The target is an Hpt domain-containing protein from Erythrobacteraceae.

Target sequence: MRMLPRSLDTALATAVGPDPALHRELRDALLESVERQVDLLRQARGDAHWYTVSARIRGLAVSFMDEDLTTVADAALLSAPGEPVVIDELTRWIEQTREEPIPG

Starting nanobody, numbered sequentially along the chain: QVQLVESGGGLVQAGASLRLSCAASGSTGGATIIAMGWYRQAPGKQRELVAAILDKSGRANYADSVKGRFTISRDRAKNMVYLQMNSLKPEDTAVYYCNFMFLSDFAARDSWGQGTQVTVSS

The two are predicted to dock like this:
């Protein structure tokens, strides 16, 4: 269990106010984009694909102020292409973010 | 490049109504609109959220100070957002800015209008 609110949740409240239904819709939009990029990352056919897609994930993470996702994306940019630890971490982030209870 | 243009501001008496409009034009570069909002900034104060509306669902949120008096709406076909402001009070005096949030495969970004003045005299 997280001891502090995620920075993602704080950024969403700042952007659209505290209504949890609004947060769910924006969180779902972020998840859809990250899932598309992680699927591309699993299929990367060369170094250029790996680093390009990793940079996209980082851009999404920074845009939503998600520190956990930024950390994993930075690890991807510093890893050898195809690194299974990075793929596992991204998959866990998706699962955790999708499963998080909607407040209220 | 997206350009946002607000209109509908003006000087009115307390109790009057105004309707603000904001049009988005130009290229989104393949990004989609996910949220729109109205913010306001009174002299000497920080910019504050007045209302936000999500593009897909149309669900809206309002600052407590405007609930029941203001209504945000959007027209998805025209890339427009509106703010109907009823029962205006002197404390609603501010520059009102519209904001569109766009999402692409690699970022979310805000675009802001230049603002429209609303002045409510007692």
């Amino acid at each position: 269990m997280r001891m502090l609110p995620r920075s993602l949740d704080t950024a969403l409240a700042t952007a659209v106010g505290p209504d949890p239904a609004l947060h769910r819709e924006l969180r779902d939009a972020l998840l859809e984009s990250v899932e598309r990029q992680v699927d591309l990352l699993r299929q990367a056919r060369g170094d250029a694909h790996w680093y390009t897609v990793s940079a996209r994930i980082r851009g999404l993470a920074v845009s939503f102020m998600d520190e956990d996702l930024t950390t994993v994306a930075d690890a991807a940019l510093l890893s050898a292409p195809g690194e299974p630890v990075v793929i596992d971490e991204l998959t866990r982030w998706i699962e955790q973010t999708r499963e998080e209870p909607i407040p209220g | 490049q997206v350009q946002l243009v607000e209109s509908g501001g003006g000087l009115v008496q307390a109790g009057a109504s105004l309707r603000l409009s904001c049009a988005a034009s130009g290229s989104t570069g393949g990004a989609t609109i996910i949220a729109m909002g109205w913010y306001r900034q009174a002299p000497g104060k920080q910019r504050e959220l007045v209302a936000a509306i999500l593009d897909k669902s149309g669900r809206a949120n309002y600052a407590d100070s405007v609930k029941g008096r203001f209504t945000i709406s959007r027209d998805r076909a025209k890339n427009m957002v509106y703010l109907q402001m009823n029962s205006l009070k002197p404390e609603d005096t501010a520059v009102y800015y519209c904001n569109f949030m766009f999402l692409s495969d690699f970022a979310a970004r805000d675009s802001w209008g230049q603002g429209t003045q609303v002045t409510v005299s007692s």

All structures and outcomes here come from a structural model and remain untested by experiment.

The first variant mutates leucine 54 to tryptophan in CDR2, which is predicted to be tolerated, with no clear gain. Leu54 lies against the target's Leu22, Glu25 and Leu26. The larger ring trades Leu26 for Leu12 and Ala21, and the nanobody shifts, making new framework contacts while its Ile34 also leaves Leu26. These exchanges appear to cancel, and the starting design remains the baseline.

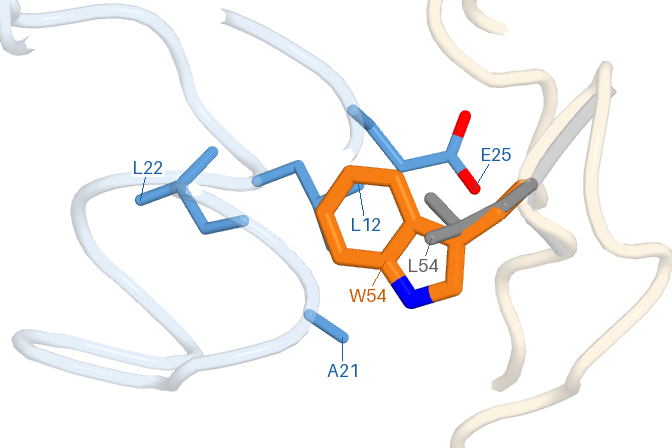
Leucine 54 to tryptophan near target Leu12, Ala21, Leu22 and Glu25, with the old binder laid onto the new pose, the old side chain gray, the new one orange and the target blue. These views use one predicted model apiece and draw its polar contacts as dashes; the text counts only contacts that most of the models share.

The next variant combines isoleucine 34 to leucine, asparagine 61 to leucine and aspartate 105 to serine, and is computed to be highly unfavorable. In the baseline, Ile34 meets target Leu26, Asn61 hydrogen-bonds to the backbone of target Val16, and Asp105 forms a salt bridge with target Arg36. Leucine cannot supply that hydrogen bond, and serine has no charge. The model finds no reliable binding arrangement, and no single mutation can be blamed.

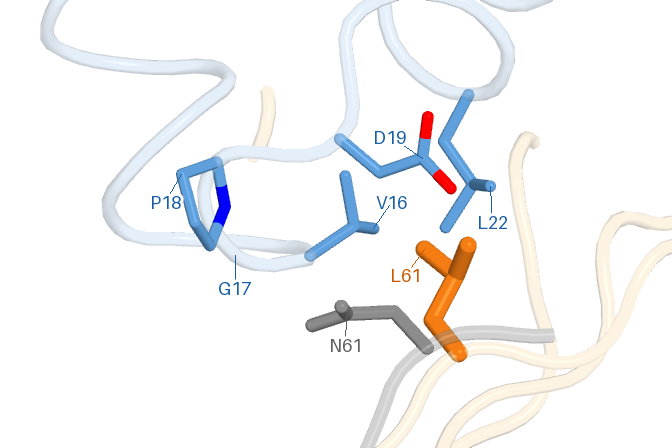
Asparagine 61 to leucine beside target Val16, Asp19 and Leu22, with the variant laid onto the earlier pose.

Aspartate 105 to leucine, alone in CDR3, is predicted to be severely damaging. A hydrocarbon replaces the carboxylate paired with target Arg36, and the nanobody can no longer be placed with confidence. The salt bridge is probably an important anchor.

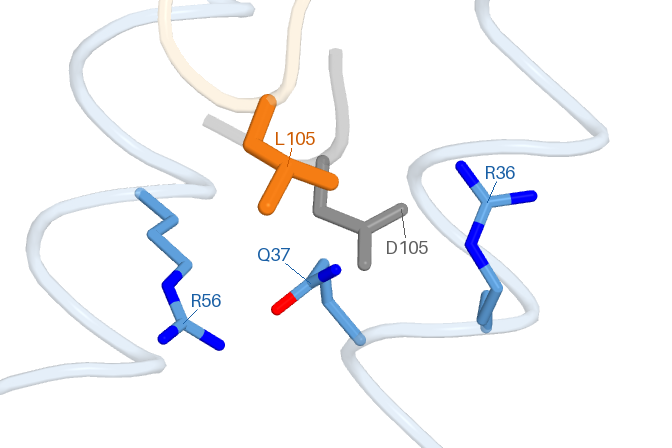
Aspartate 105 to leucine near target Arg36, Gln37 and Arg56.

With isoleucine 34 to phenylalanine in CDR1, the modelled interface deteriorates sharply. Both residues are hydrophobic, but the contact with target Leu26 gives way to an uncertain pose. The space may be too tight for a rigid ring.

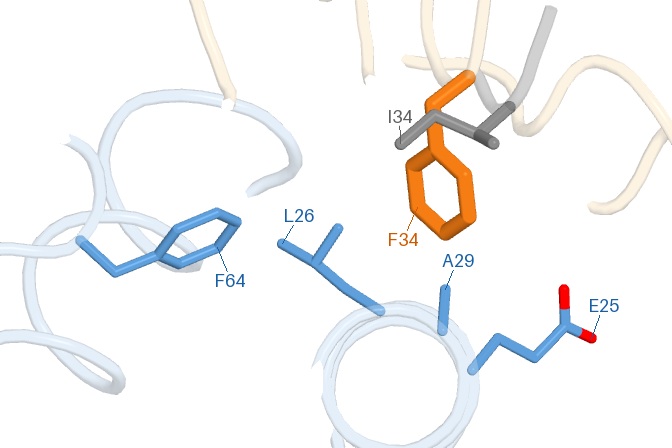
Isoleucine 34 to phenylalanine near target Glu25, Leu26, Ala29 and Phe64.

Phenylalanine 106 to leucine in CDR3 is computed to be very unfavorable. Phe106 rests against target Arg56 and makes a backbone-to-backbone hydrogen bond with target Leu60. A branched aliphatic group may suit the arginine less well than a ring does, but the variant yields no dependable complex in which to check this.

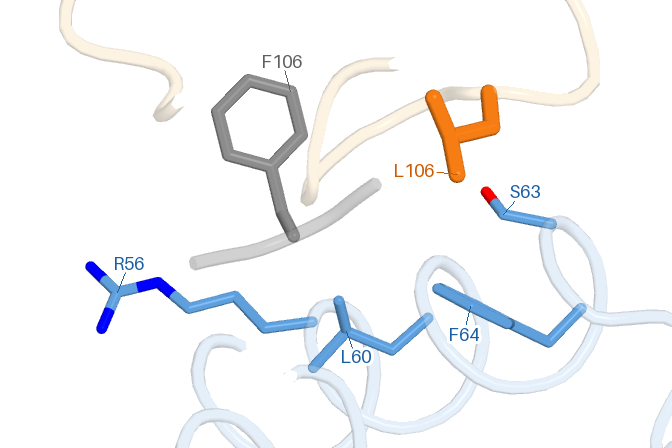
Phenylalanine 106 to leucine near target Arg56 and Leu60, with the variant laid onto the earlier pose.

Mutating arginine 59 to phenylalanine in CDR2 is predicted to be damaging. Arg59 lies along target Ala21 and Leu22, whereas the ring meets Val16, Asp19 and Ala21. The nanobody moves, and its CDR1 gains contacts with target Ala29 and Arg36. Meanwhile, its Leu49 and Ala52 lose target Val16, and its Tyr39 loses a hydrogen bond to the backbone of target Ala15, apparently a poor trade.

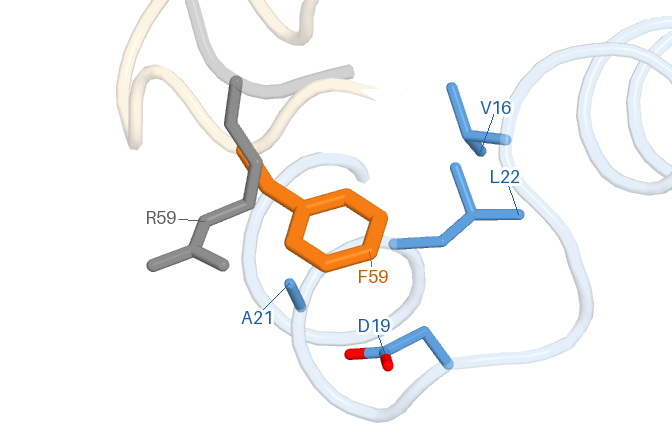
Arginine 59 to phenylalanine among target Val16, Asp19, Ala21 and Leu22.

Isoleucine 34 to tyrosine, leucine 54 to lysine and aspartate 105 to serine are together computed to be strongly unfavorable. They bring a bulky ring and a positive charge toward target Leu26 and remove the charge partner of target Arg36. Any of these could explain why no convincing pose emerges.

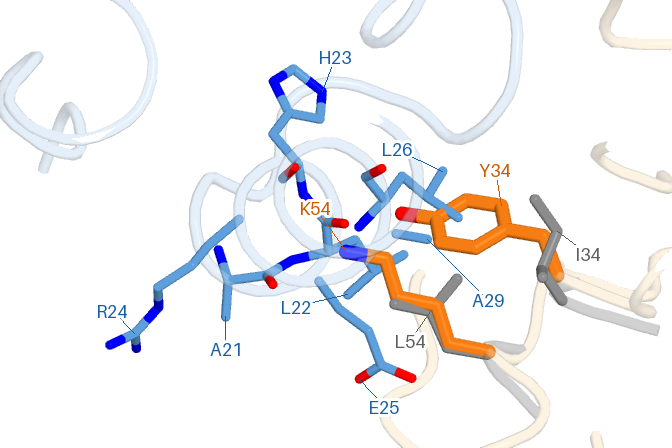
Leucine 54 to lysine and isoleucine 34 to tyrosine near target Leu22, Glu25, Leu26 and Ala29, with the variant laid onto the earlier pose.

With phenylalanine 106 to tyrosine, the modelled interface improves. The contact with target Arg56 and the backbone bond to target Leu60 both persist, so the contacts do not explain the gain. A more polar ring may be better suited to its charged neighbor. Tyr106 enters the baseline.

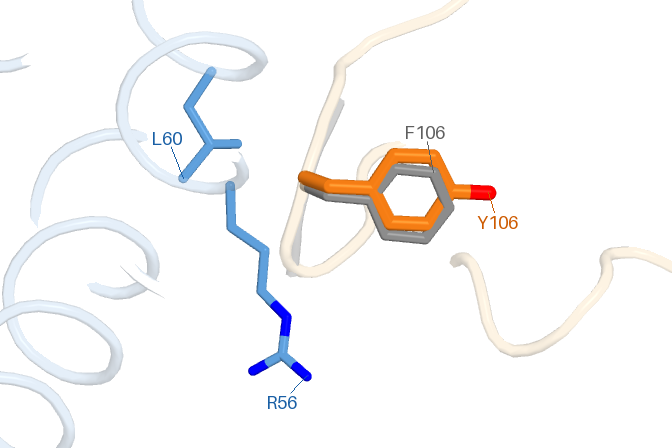
Phenylalanine 106 to tyrosine beside target Arg56 and Leu60.

Leucine 54 to methionine, paired with aspartate 55 to serine, is predicted to be advantageous. Met54 keeps target Leu22, Glu25 and Leu26 as partners, and its flexible chain may fit them better. Asp55 only grazes Glu25, and Ser55 makes no lasting contact, but the swap could relieve repulsion between the acids. The gain comes although the nanobody's Lys56 loses its backbone hydrogen bond to Glu25. Both mutations are carried forward, their separate contributions unknown.

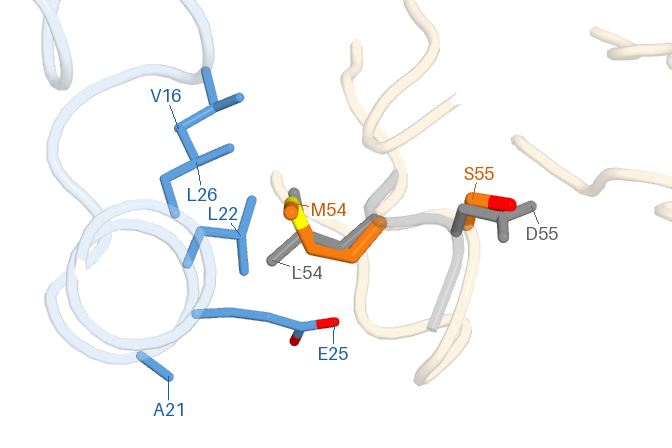
Leucine 54 to methionine and aspartate 55 to serine near target Leu22, Glu25 and Leu26.

The combination of isoleucine 34 to valine, alanine 35 to valine and aspartate 110 to histidine is computed to be favorable. Val34 retains target Leu26. Where Ala35 only brushes target Val16, Val35 sits against both Val16 and Leu26. Asp110 has no steady partner, and His110 comes just within reach of target Ala15. The nanobody's Met101 also gains target Leu26 and Phe64. Fuller hydrophobic packing is a plausible cause, though no mutation is isolated, and all three join the baseline.

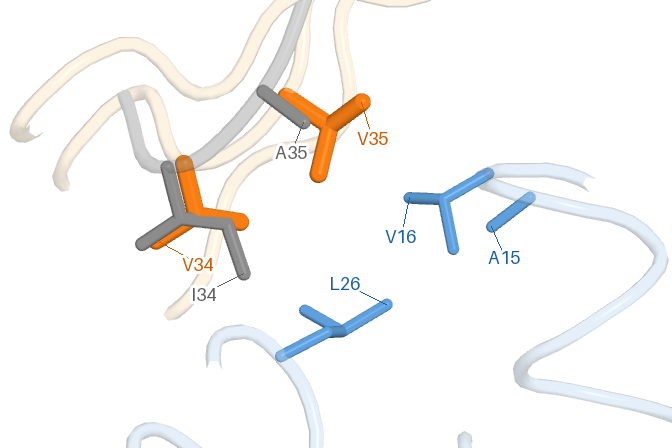
Alanine 35 to valine and isoleucine 34 to valine near target Ala15, Val16 and Leu26.

Under arginine 59 to tryptophan, asparagine 61 to histidine and leucine 103 to glutamine, the modelled interface deteriorates badly. Rings replace residues that meet target Leu22, among them the asparagine bonded to the backbone of target Val16. A polar amide replaces the leucine against target Ala29 and Phe64. Each change could disturb the fit, and the predicted pose is too uncertain to say which does.

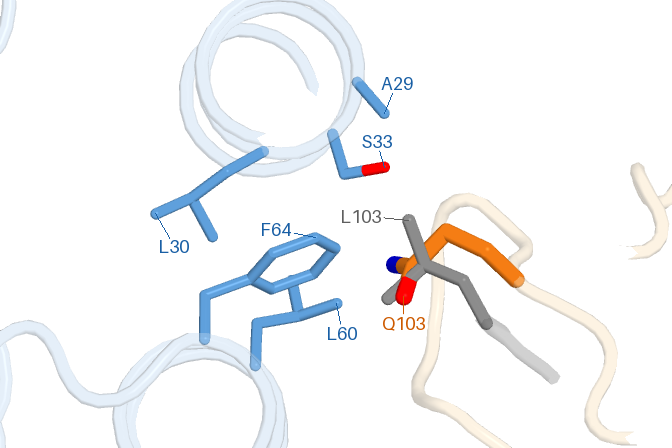
Leucine 103 to glutamine near target Ala29, Leu60 and Phe64.

Tyrosine 106 to aspartate is predicted to be tolerated, leaving the design about level. Asp106 keeps the contact with target Arg56 and the backbone bond to target Leu60. A ring is therefore not essential in this baseline, perhaps because attraction to the arginine compensates, although no salt bridge appears. Tyr106 stays.

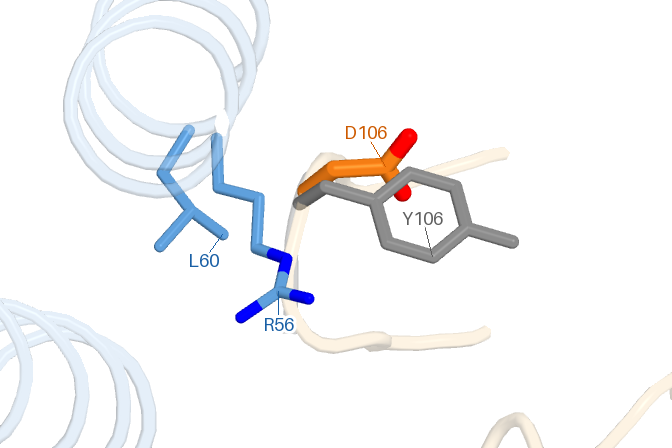
Tyrosine 106 to aspartate beside target Arg56 and Leu60.

Methionine 54 to leucine together with tyrosine 106 to aspartate is computed to be highly unfavorable. Both positions keep their partners, but elsewhere the nanobody's Asn61, Met101 and Asp105 lose contact with target Asp19, Leu26 and Gln37, respectively. Since Asp106 alone is neutral, methionine seems to matter at position 54, at least when aspartate occupies 106. The baseline is unchanged.

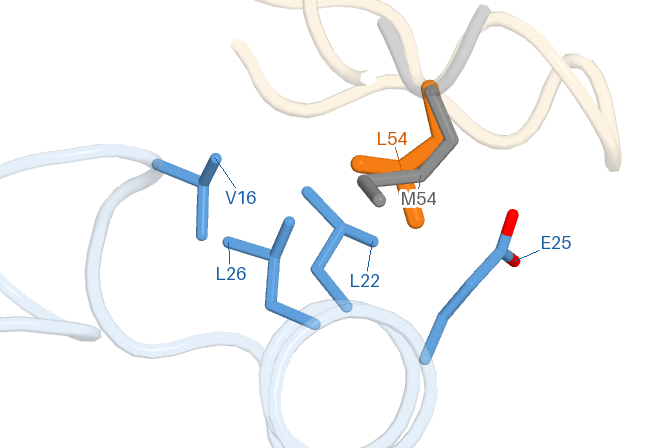
Methionine 54 to leucine near target Val16, Leu22, Glu25 and Leu26.

Methionine 36 to leucine with methionine 101 to lysine is predicted to be severely damaging. Position 36 has no steady target contact before or after. Lys101 gives up target Leu26 and Phe64 and merely skims Ala15, while the nanobody's Ala52 loses target Val16. A charge is probably unwelcome on this hydrophobic patch, though an indirect effect of Leu36 is possible.

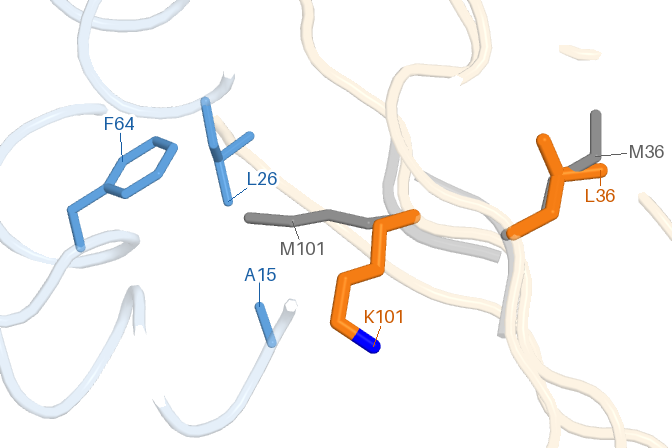
Methionine 101 to lysine and methionine 36 to leucine, with target Ala15, Leu26 and Phe64.

The modelled interface deteriorates greatly with methionine 101 to phenylalanine and alanine 107 to proline. Phe101 meets target Leu12 instead of Leu26 and Phe64, and Pro107, like the alanine, makes only glancing contacts. The nanobody's Val35 loses target Val16 and Leu26, and its Leu49 moves from Val16 to Thr14 and Ala15. Either the ring's bulk or the proline's stiffening of CDR3 could be responsible.

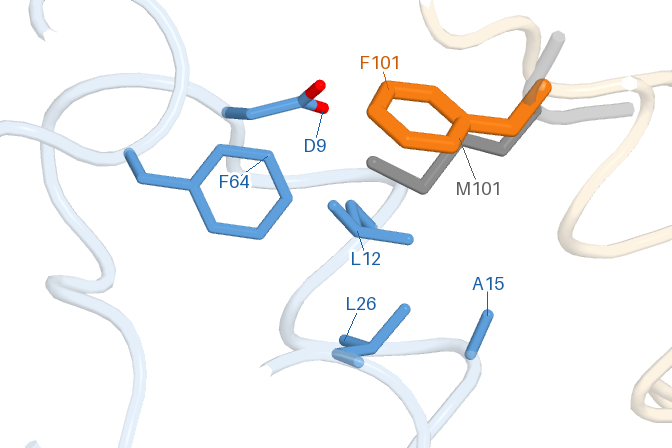
Methionine 101 to phenylalanine near target Leu12, Ala15, Leu26 and Phe64.

Arginine 59 to threonine is computed to be unfavorable. The short side chain retains target Leu22 but no longer reaches Ala21. Given the earlier result with phenylalanine, this position seems to prefer a long, flexible chain that spans both.

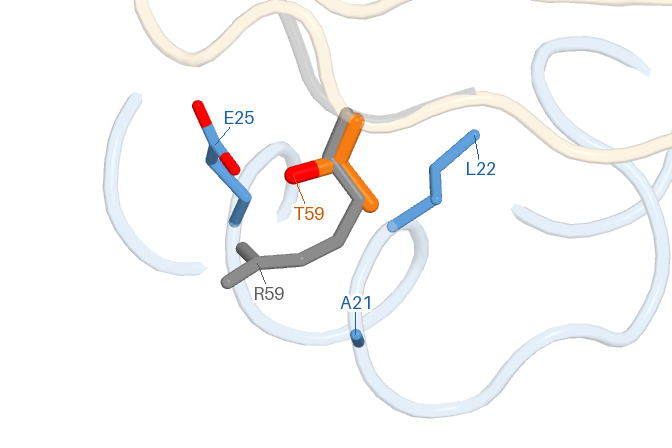
Arginine 59 to threonine near target Ala21, Leu22 and Glu25.

The best design is the baseline carrying Val34, Val35, Met54, Ser55, Tyr106 and His110. It is predicted to be far better than the starting nanobody, with a confidently modelled interface.

Final sequence: QVQLVESGGGLVQAGASLRLSCAASGSTGGATIVVMGWYRQAPGKQRELVAAIMSKSGRANYADSVKGRFTISRDRAKNMVYLQMNSLKPEDTAVYYCNFMFLSDYAARHSWGQGTQVTVSS

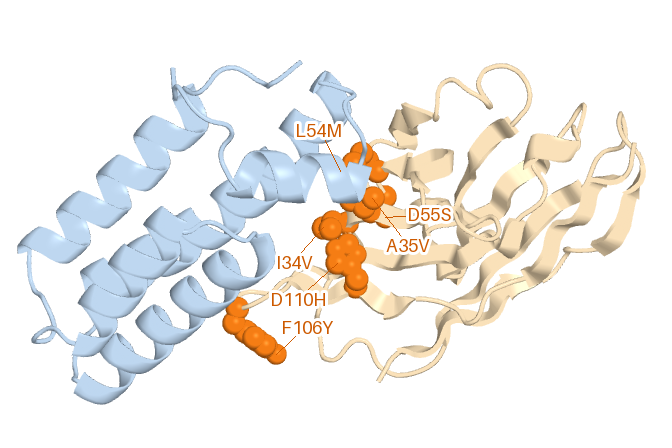
The final complex, with the target pale blue, the nanobody pale orange and side chains that differ from the start as orange spheres.

The predictions favor a binder that covers the target's Val16, Leu22, Leu26 and Phe64 with moderately sized hydrophobic side chains. Here these are valines at 34 and 35, methionines at 54 and 101, and leucine at 103, with Leu49 and Ala52 also on Val16. Much of the support for these choices comes from combined mutations.

Around that core, the model prefers aspartate at 105 for target Arg36, arginine at 59 along target Ala21 and Leu22, and tyrosine at 106 against target Arg56, with aspartate a context-dependent alternative. The nanobody's Tyr39, Ser57, Asn61 and Ala108 add hydrogen bonds to target Thr14, Glu25, Val16 and Ser63, respectively, though none is mutated alone. The predictions argue against rings at 34 or 59, shortening 59, removing the acid at 105 and placing leucine at 106. More tentatively, they disfavor a charge or a ring at 101.